Student: How does an antibody grip a site where exposed hydrophobic side chains lie among charged ones? The target is a nucleotidyltransferase domain-containing protein from Saprospirales.

Target: MEKSIHNDPLIKKLGEYFDNQPIVKVYLFGSFAKHKQREDSDIDLYVEFDPNVPIGLEYVKIYLDLKELTGREVDLVTEKSISKYIKSRVEKEKILIYERKAA

Starting antibody Fv: VH: QVQLVQSGAEVKKPGSSVKVSCKASGGLLSSRPISWVRQAPGQGLEWMGGIFLALGITNYAQKFQGRVTITADESTSTAYMELSSLRSEDTAVYYCARLELSRSSETGQPYAELDIWGQGTTVTVSS VL: QSALTQPASVSASPGQSITISCTGTSSDIGEGWVASWYQQHPGKAPKLLIFDNSKRPSGVSHRFSGSKSGNTASLTISGLQAEDEADYYCASNEPFITFVFGTGTKVTVL

Co-folded model of the target and the binder:
């Protein structure tokens, strides 16, 4: 049976963290999404924030929390920051790992 | 082992603009903020603003709001600072520096420090 | 945005210790804030010397130590050497909201 990324204990822990943040969707991409990660691989995340909540210093806190939670360097990309040069790569590789439940 | 290499010295007329580049080796520009700091001759260090490209955040010191524009190009790993409406008091060395973000072991709060600096770019504004 | 206050200059003989103060208000360097320190030799870019009040980056001599109490951060240079002759700046920040440097201190080795 092929392991699902959604059953990975780290992915489940991240989901619990995201529930407490102004985050509506998170996608994994890069080496983790392709199951080619090494011990020292960065974790690459594309994050969609709640558009109704102003985001300021919370970006820094979320970035730092993710580094602590994963024990890895984190590449945290948003729709506002995604360059055309990496957008195609993200669309090909991305795996939805978190979506906020309806209230 | 990130190195920041800046563009060369510039001589400008009052009222013009200058755009200084800062190229990061190692391709980590998107995951680390870049700040700009200037130093007028014989004066101290003055933070101008910074960009955190991964999060789409740019912020400017109040003194420079409206005259400074900070941008970045991930494909070339290069950050830019453009200062408009130049005056003679804008004569200074302009540094880019990487902002390392951390959580204080003493307070638990986020903080930052400028851990890697470019070599500086001298901008001279004279009539 | 006010600068943090440092003495303009400090001088001492080789082998002595000096302490540079960096003073602000509760709203820029008080409780909940941390300080960093930067060394700048003439004609060179600054380099990080101390962060998180008292921590040293790899490669920075143990002769440099930092502390913070109340609204004042302190940098101590023990066993002063000729190469310590430089300008020293403290800083405090709230990331992407404020970043404030001190006025700078010129250290002269006699």
């Amino acid at each position: 049976m092929e392991k699902s990324i959604h059953n990975d204990p780290l992915i489940k822990k991240l989901g619990e963290y995201f529930d407490n943040q102004p985050i509506v969707k998170v996608y994994l991409f890069g080496s983790f999404a392709k199951h080619k990660q090494r011990e020292d691989s960065d974790i690459d995340l594309y994050v969609e924030f709640d558009p109704n909540v102003p985001i300021g210093l919370e970006y820094v806190k979320i970035y730092l929390d993710l580094k602590e939670l994963t024990g890895r360097e984190v590449d945290l990309v948003t729709e506002k920051s995604i360059s055309k040069y990496i957008k195609s790569r993200v669309e090909k590789e991305k795996i939805l790992i978190y979506e906020r439940k309806a209230a | 082992q990130v190195q920041l290499v800046q563009s060369g010295a510039e001589v400008k007329k009052p009222g013009s603009s200058v755009k200084v580049s800062c190229k990061a080796s190692g391709g980590l520009l998107s995951s680390r903020p870049i700040s700009w700091v200037r130093q007028a001759p014989g004066q101290g260090l003055e933070w101008m603003g910074g960009i955190f490209l991964a999060l789409g955040i740019t912020n400017y010191a109040q003194k420079f709001q409206g005259r400074v524009t900070i941008t970045a190009d991930e494909s070339t790993s290069t950050a830019y600072m453009e200062l408009s409406s130049l005056r003679s008091e804008d004569t200074a060395v302009y540094y880019c520096a990487r902002l390392e973000l951390s959580r204080s072991s003493e307070t638990g709060q986020p903080y930052a420090e400028l851990d890697i600096w470019g070599q500086g770019t001298t901008v001279t504004v004279s009539s | 945005q006010s600068a943090l206050t440092q003495p303009a200059s400090v001088s001492a003989s080789p082998g002595q210790s000096i302490t540079i103060s960096c003073t602000g208000t509760s709203s820029d360097i008080g409780e909940g804030w941390v300080a960093s320190w930067y060394q700048q030799h003439p004609g060179k870019a600054p380099k990080l010397l101390i962060f998180d009040n008292s921590k040293r980056p790899s490669g920075v001599s143990h002769r440099f130590s930092g502390s913070k109490s109340g609204n004042t951060a302190s940098l101590t240079i023990s066993g002063l050497q000729a190469e310590d002759e430089a300008d020293y700046y403290c800083a405090s920040n709230e990331p992407f909201i404020t970043f404030v440097f001190g006025t700078g201190t010129k250290v002269t080795v006699l």

Tutor: It has to cover the greasy surface without stranding charges away from water or a partner. Every structure and binding outcome here is computed, not measured. Numbering is sequential along each chain; antibody residues carry VH or VL, and all others are the target's. The parent sequence is the best design so far and changes only when beaten.

Student: Is VH Ser31→Thr an improvement or a regression?

Tutor: Neither; it is predicted to perform on par. In CDR-H1, serine only grazes Tyr63, while threonine, a methyl larger, rests against Asp75 and Leu76 without evident benefit.

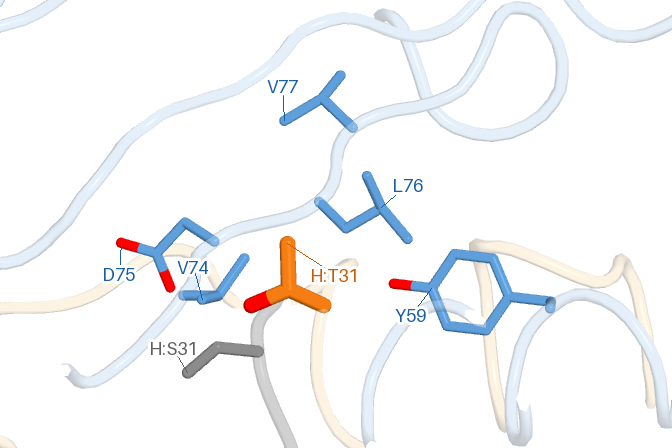
VH Ser31→Thr near Asp75 and Leu76, with the old side chain gray, the new orange and target residues blue. Dashes in these pictures mark polar contacts in a single prediction; some don't hold up in repeat predictions, and the text doesn't count them.

Student: Do VL Pro95→Gly and VL Ile97→Val weaken binding?

Tutor: No, predicted binding is about unchanged. Neither CDR-L3 position holds a lasting target contact before or after, which may explain the tolerance.

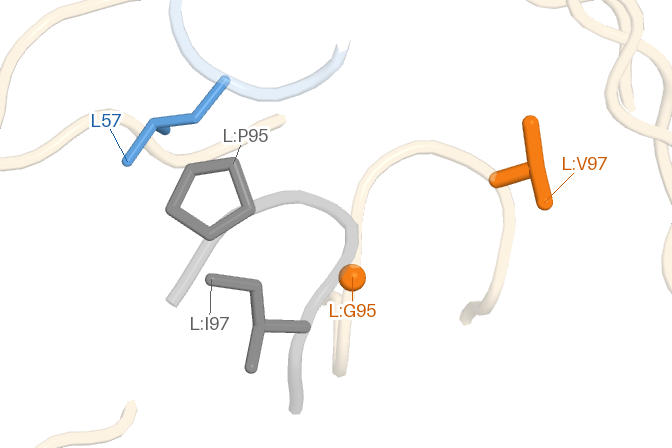
VL Pro95→Gly and VL Ile97→Val near Leu57.

Student: Is VH Pro110→Phe predicted to improve on the parent sequence?

Tutor: No, they are roughly equal. This CDR-H3 proline touches Leu64, and phenylalanine also reaches Leu57, Val60 and Lys61. Wider coverage of that helix is not enough here.

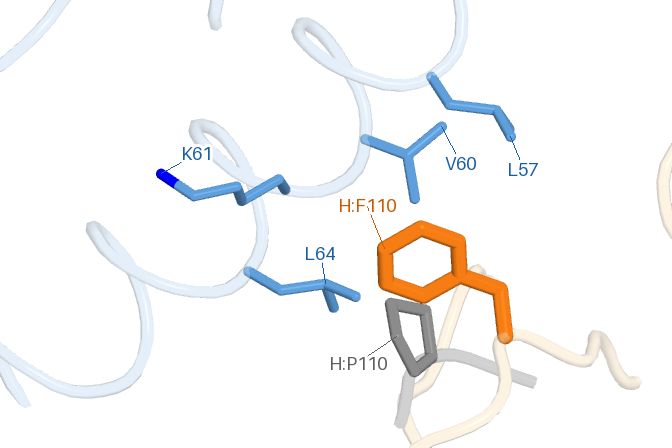
VH Pro110→Phe beside Leu57, Val60, Lys61 and Leu64.

Student: Would VH Phe52→Val with VH Arg103→Phe leave binding unaffected?

Tutor: No, predicted binding drops, and no reliable pose emerges. The CDR-H3 arginine forms salt bridges with Asp65 and Glu68, which phenylalanine cannot replace. That is a plausible cause, but the CDR-H2 mutation may contribute, although VH Phe52 has no consistent contact in the parent sequence.

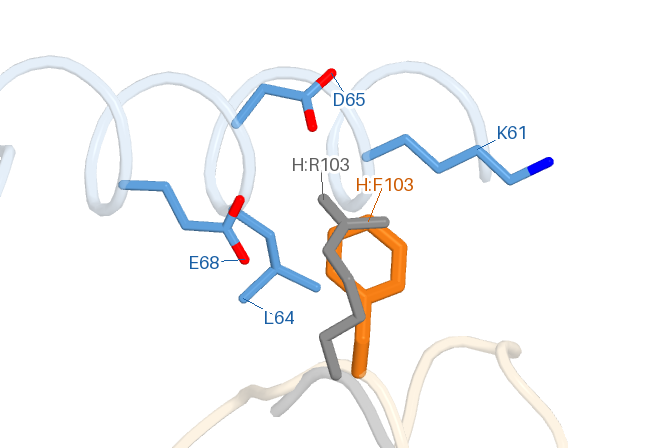
VH Arg103→Phe near Leu64, Asp65 and Glu68.

Student: Is VH Arg32→Asn with VH Leu55→Val a gain or a loss?

Tutor: The prediction suggests a wash. Asparagine gives up arginine's hydrogen bond to Tyr63 and salt bridge with Glu73. The CDR-H2 valine keeps Tyr59 and adds Gly56, while VH Phe52 meets Val60, perhaps compensating.

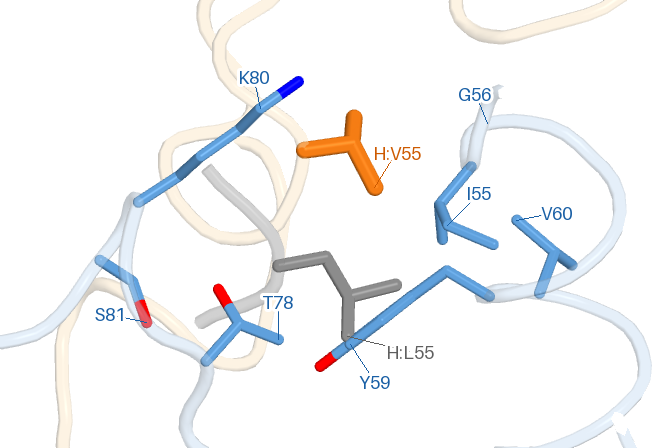
VH Leu55→Val beside Gly56 and Tyr59.

Student: How does VH Pro110→Tyr compare with the parent sequence?

Tutor: It probably matches it in predicted binding. Tyrosine adds Val60 and Lys61 to the Leu64 contact but, like phenylalanine, brings no clear advantage alone.

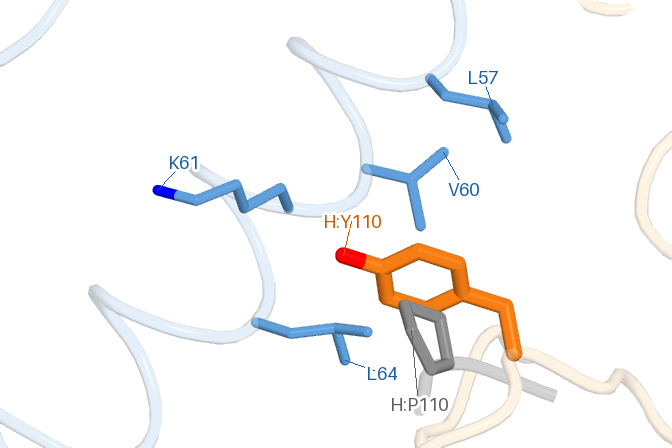
VH Pro110→Tyr beside Val60, Lys61 and Leu64.

Student: Are VH Phe52→Trp, VH Ala54→Leu, VH Arg103→His and VH Pro110→Met together an improvement or a regression?

Tutor: A predicted regression, with no trustworthy placement on the target. Histidine, shorter and mostly neutral, should replace arginine's salt bridges poorly, and the bulkier CDR-H2 residues might crowd the interface. These causes cannot be separated.

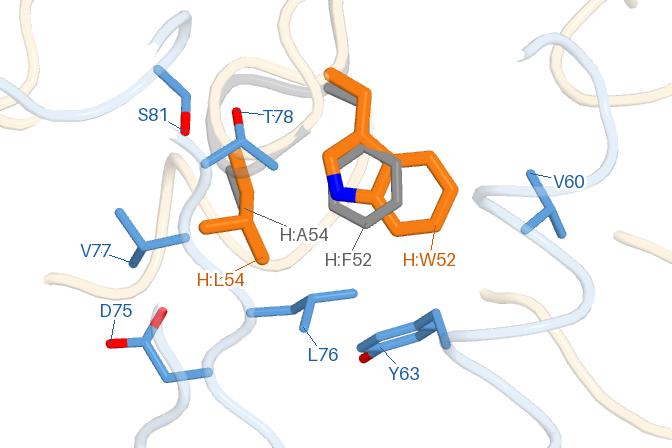
VH Ala54→Leu and VH Phe52→Trp near Val60, Leu76 and Thr78, overlaid on the parent's pose.

Student: Does VH Ser102→Tyr make a weaker binder?

Tutor: No, a stronger one by prediction, and it becomes the parent sequence. Both side chains merely brush Leu64 from CDR-H3. VH Pro110 gains Val60, but the contacts do not really explain the improvement.

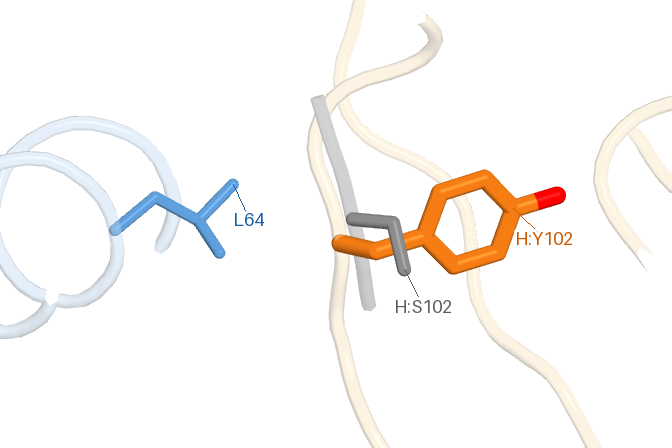
VH Ser102→Tyr near Leu64.

Student: Do VH Leu28→Ile, VH Leu53→Phe, VH Leu55→Ile and VH Tyr102→Phe improve on that?

Tutor: No, predicted binding is roughly equal. VH Ile28 loses leucine's contacts with the target's Phe29 and Asp75, VH Ile55 keeps Gly56 and Tyr59, and both new phenylalanines stay peripheral. The hydroxyl of VH Tyr102 seems dispensable in this combination.

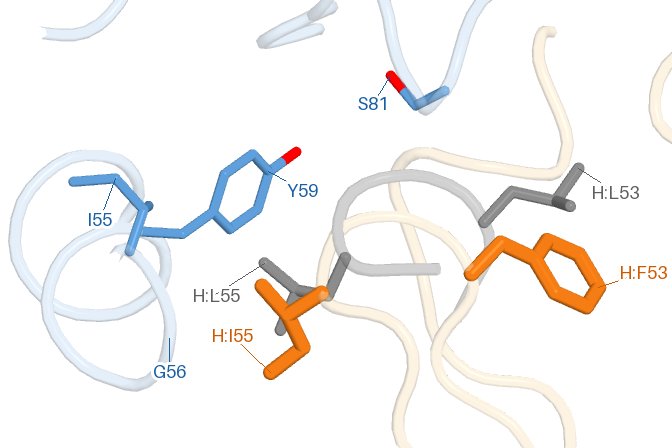
VH Leu55→Ile and VH Leu53→Phe near Gly56, Tyr59 and Ser81.

Student: Is it true that VH Ser30→Leu with VH Phe52→His leaves binding unaffected?

Tutor: No, modelled binding falls. Leucine gains Val77, but VH Arg32 stops packing against Tyr63. In this parent sequence VH Phe52 lies against Tyr59; histidine does too, though its more polar ring may suit that spot less well.

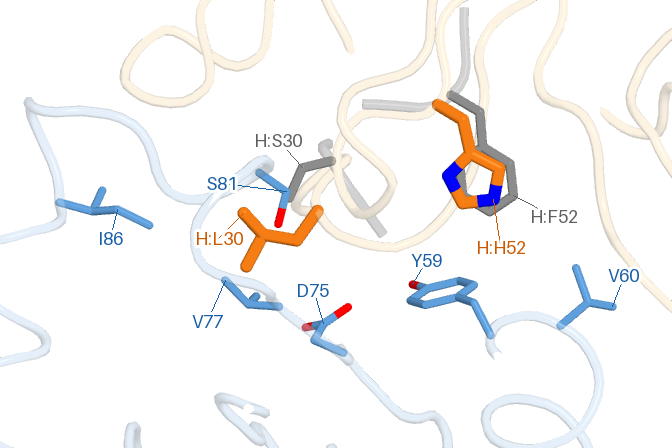
VH Ser30→Leu and VH Phe52→His near Val77 and Tyr59.

Student: Take VH Gly56→Leu, VH Leu101→Phe, VH Pro110→Phe and VL Phe96→Leu: gain or loss?

Tutor: Seemingly a gain in predicted binding, and all four carry forward. VH Leu56 reaches Lys80, where glycine has no stable contact. VH Phe101 extends leucine's Tyr63 contact to Val60 and Leu64, and VH Phe110 spreads from Val60 to Leu57, Lys61 and Leu64. VL Leu96 keeps Leu57 and Val60 and adds the target's Gly56. Together they plausibly bury the helix's hydrophobic face better, though no single mutation can take the credit.

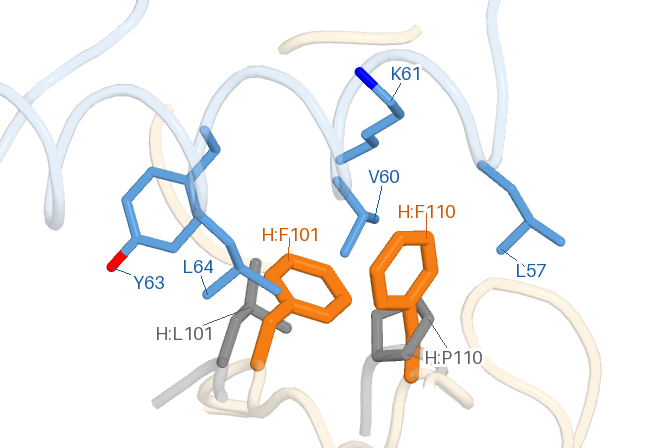
VH Pro110→Phe and VH Leu101→Phe beside Leu57, Val60, Tyr63 and Leu64.

Student: Evaluate VH Arg32→Tyr with VH Phe110→Tyr.

Tutor: The design is expected to underperform the parent sequence. VH Tyr32 loses arginine's links to Tyr63 and Glu73, and VH Tyr110 lets go of Leu57. Either could matter, although an earlier design tolerates losing that arginine.

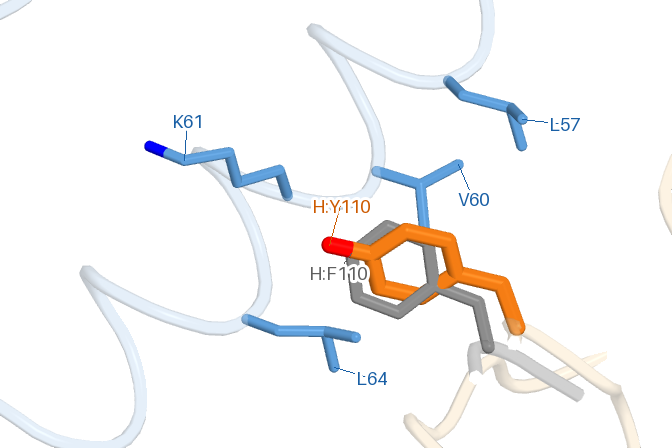
VH Phe110→Tyr near Leu57, Val60, Lys61 and Leu64.

Student: Is VH Ser31→Thr with VL Ile29→Val an improvement or a regression?

Tutor: A predicted improvement, and both join the parent sequence. Threonine stays against Asp75 but loses serine's hydrogen bond to it, while the CDR-L1 position has no regular target contact either way. The contacts leave this gain unexplained, and the threonine alone is neutral in the starting design.

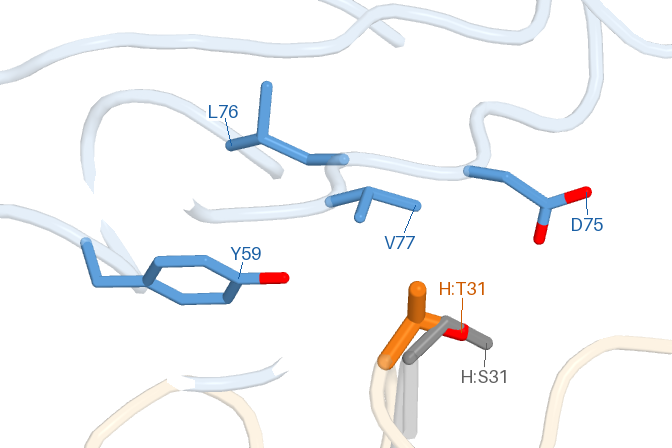
VH Ser31→Thr near Asp75, Leu76 and Val77.

Student: Does VH Phe101→Arg weaken binding?

Tutor: Yes, it is predicted to be far weaker. Arginine keeps Val60 and Tyr63 but loses Leu64, and VH Phe110 slips off Leu57. New polar links from VH Thr31 and VH Arg32 to Asp75 do not rescue it. The likely cost is stripping water from a charge on a hydrophobic patch.

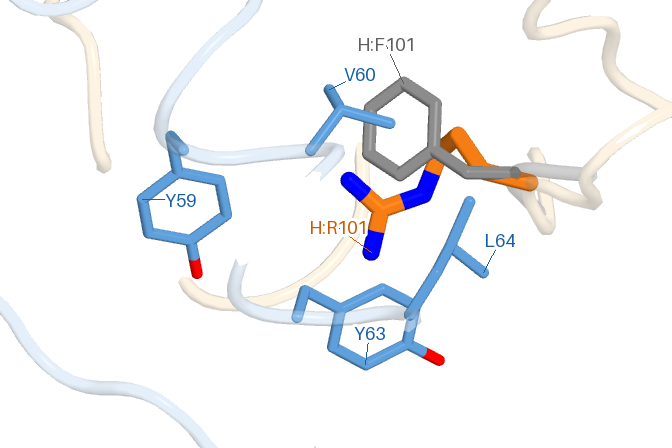
VH Phe101→Arg near Val60, Tyr63 and Leu64.

Student: Do VH Ser30→Asp, VH Phe52→Ser, VH Phe110→Gln and VL Leu96→Phe improve on the parent sequence?

Tutor: No, the prediction is a large step backward, without a dependable pose. Polar side chains replace the rings covering Tyr59 and the patch from Leu57 to Leu64. Lost hydrophobic burial is a reasonable guess, though the other mutations may contribute.

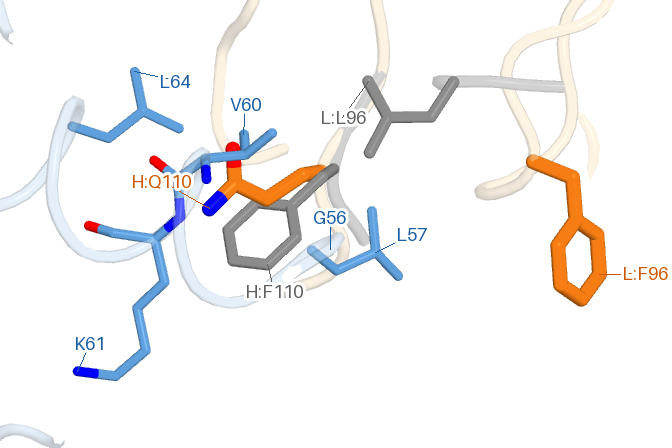
VH Phe110→Gln and VL Leu96→Phe near Leu57, Val60 and Leu64, overlaid on the parent's pose.

Student: Would VH Leu56→Gly, VH Tyr111→Gln, VL Pro95→Asp and VL Phe99→Ile leave binding as it is?

Tutor: No, computed binding declines. Glycine only skims Lys80, and aspartate loses the Leu57 contact that VL Pro95 makes in this parent sequence. Both losses may count. The other two positions have no persistent target contact, but might support the loops.

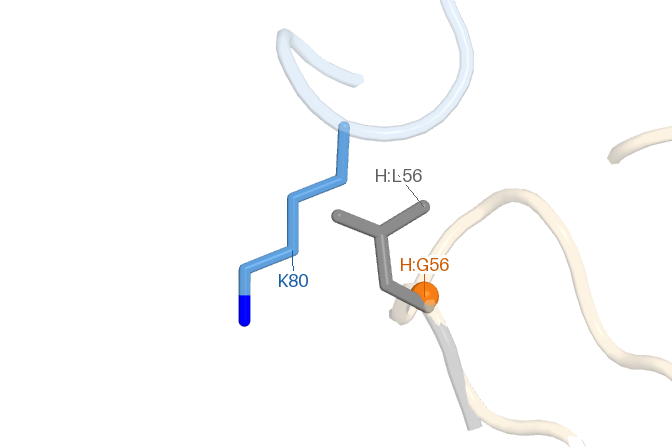
VH Leu56→Gly near Lys80.

Student: Is VH Phe52→Val with VH Arg103→Trp a gain or a loss?

Tutor: Seemingly a large loss, with no credible predicted pose. Valine offers Tyr59 less surface, and tryptophan has no charge to pair with Asp65 and Glu68. Either or both may be responsible.

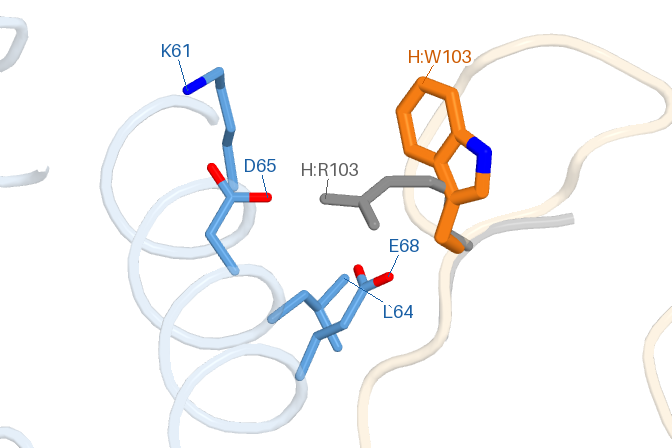
VH Arg103→Trp near Leu64, Asp65 and Glu68, overlaid on the parent's pose.

Student: Which design is best overall?

Tutor: The one carrying VH Ser31→Thr, VH Gly56→Leu, VH Leu101→Phe, VH Ser102→Tyr, VH Pro110→Phe, VL Ile29→Val and VL Phe96→Leu. It is predicted to bind far better than the start, with moderate confidence in its interface.

Final sequence: VH: QVQLVQSGAEVKKPGSSVKVSCKASGGLLSTRPISWVRQAPGQGLEWMGGIFLALLITNYAQKFQGRVTITADESTSTAYMELSSLRSEDTAVYYCARLEFYRSSETGQFYAELDIWGQGTTVTVSS VL: QSALTQPASVSASPGQSITISCTGTSSDVGEGWVASWYQQHPGKAPKLLIFDNSKRPSGVSHRFSGSKSGNTASLTISGLQAEDEADYYCASNEPLITFVFGTGTKVTVL

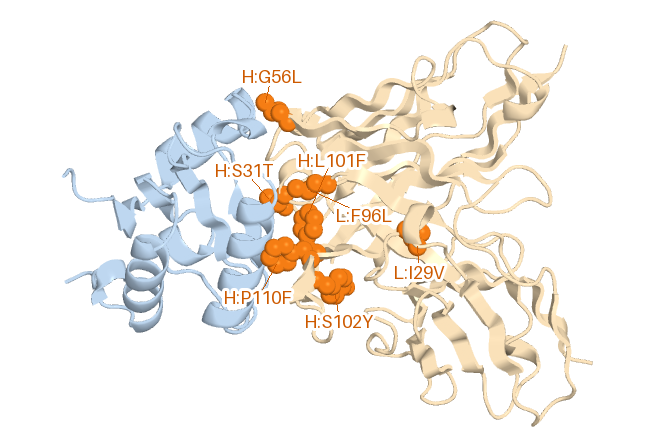
The final complex, with the target pale blue, the antibody pale orange and mutated side chains as orange spheres.

Student: So what does this target want from a binder?

Tutor: The predictions favor hydrophobic cover over its helix from Leu57 to Leu64: aromatic rings at VH Phe52, VH Phe101 and VH Phe110, flanked by VH Leu55, VL Pro95 and VL Leu96, with VH Leu56 reaching out to Lys80. They also favor a ring at VH position 102, for unclear reasons. At the acidic edges, VH Arg103 pairs with Asp65 and Glu68, and the apparently more replaceable VH Arg32 with Glu73.

The clearest thing to avoid is a positive charge at VH position 101. Every design replacing VH Phe52 or VH Arg103 also fares worse, though that arginine never changes without the phenylalanine. Extra contacts alone guarantee nothing; the predictions favor nonpolar side chains at the centre and complementary charges at the rim.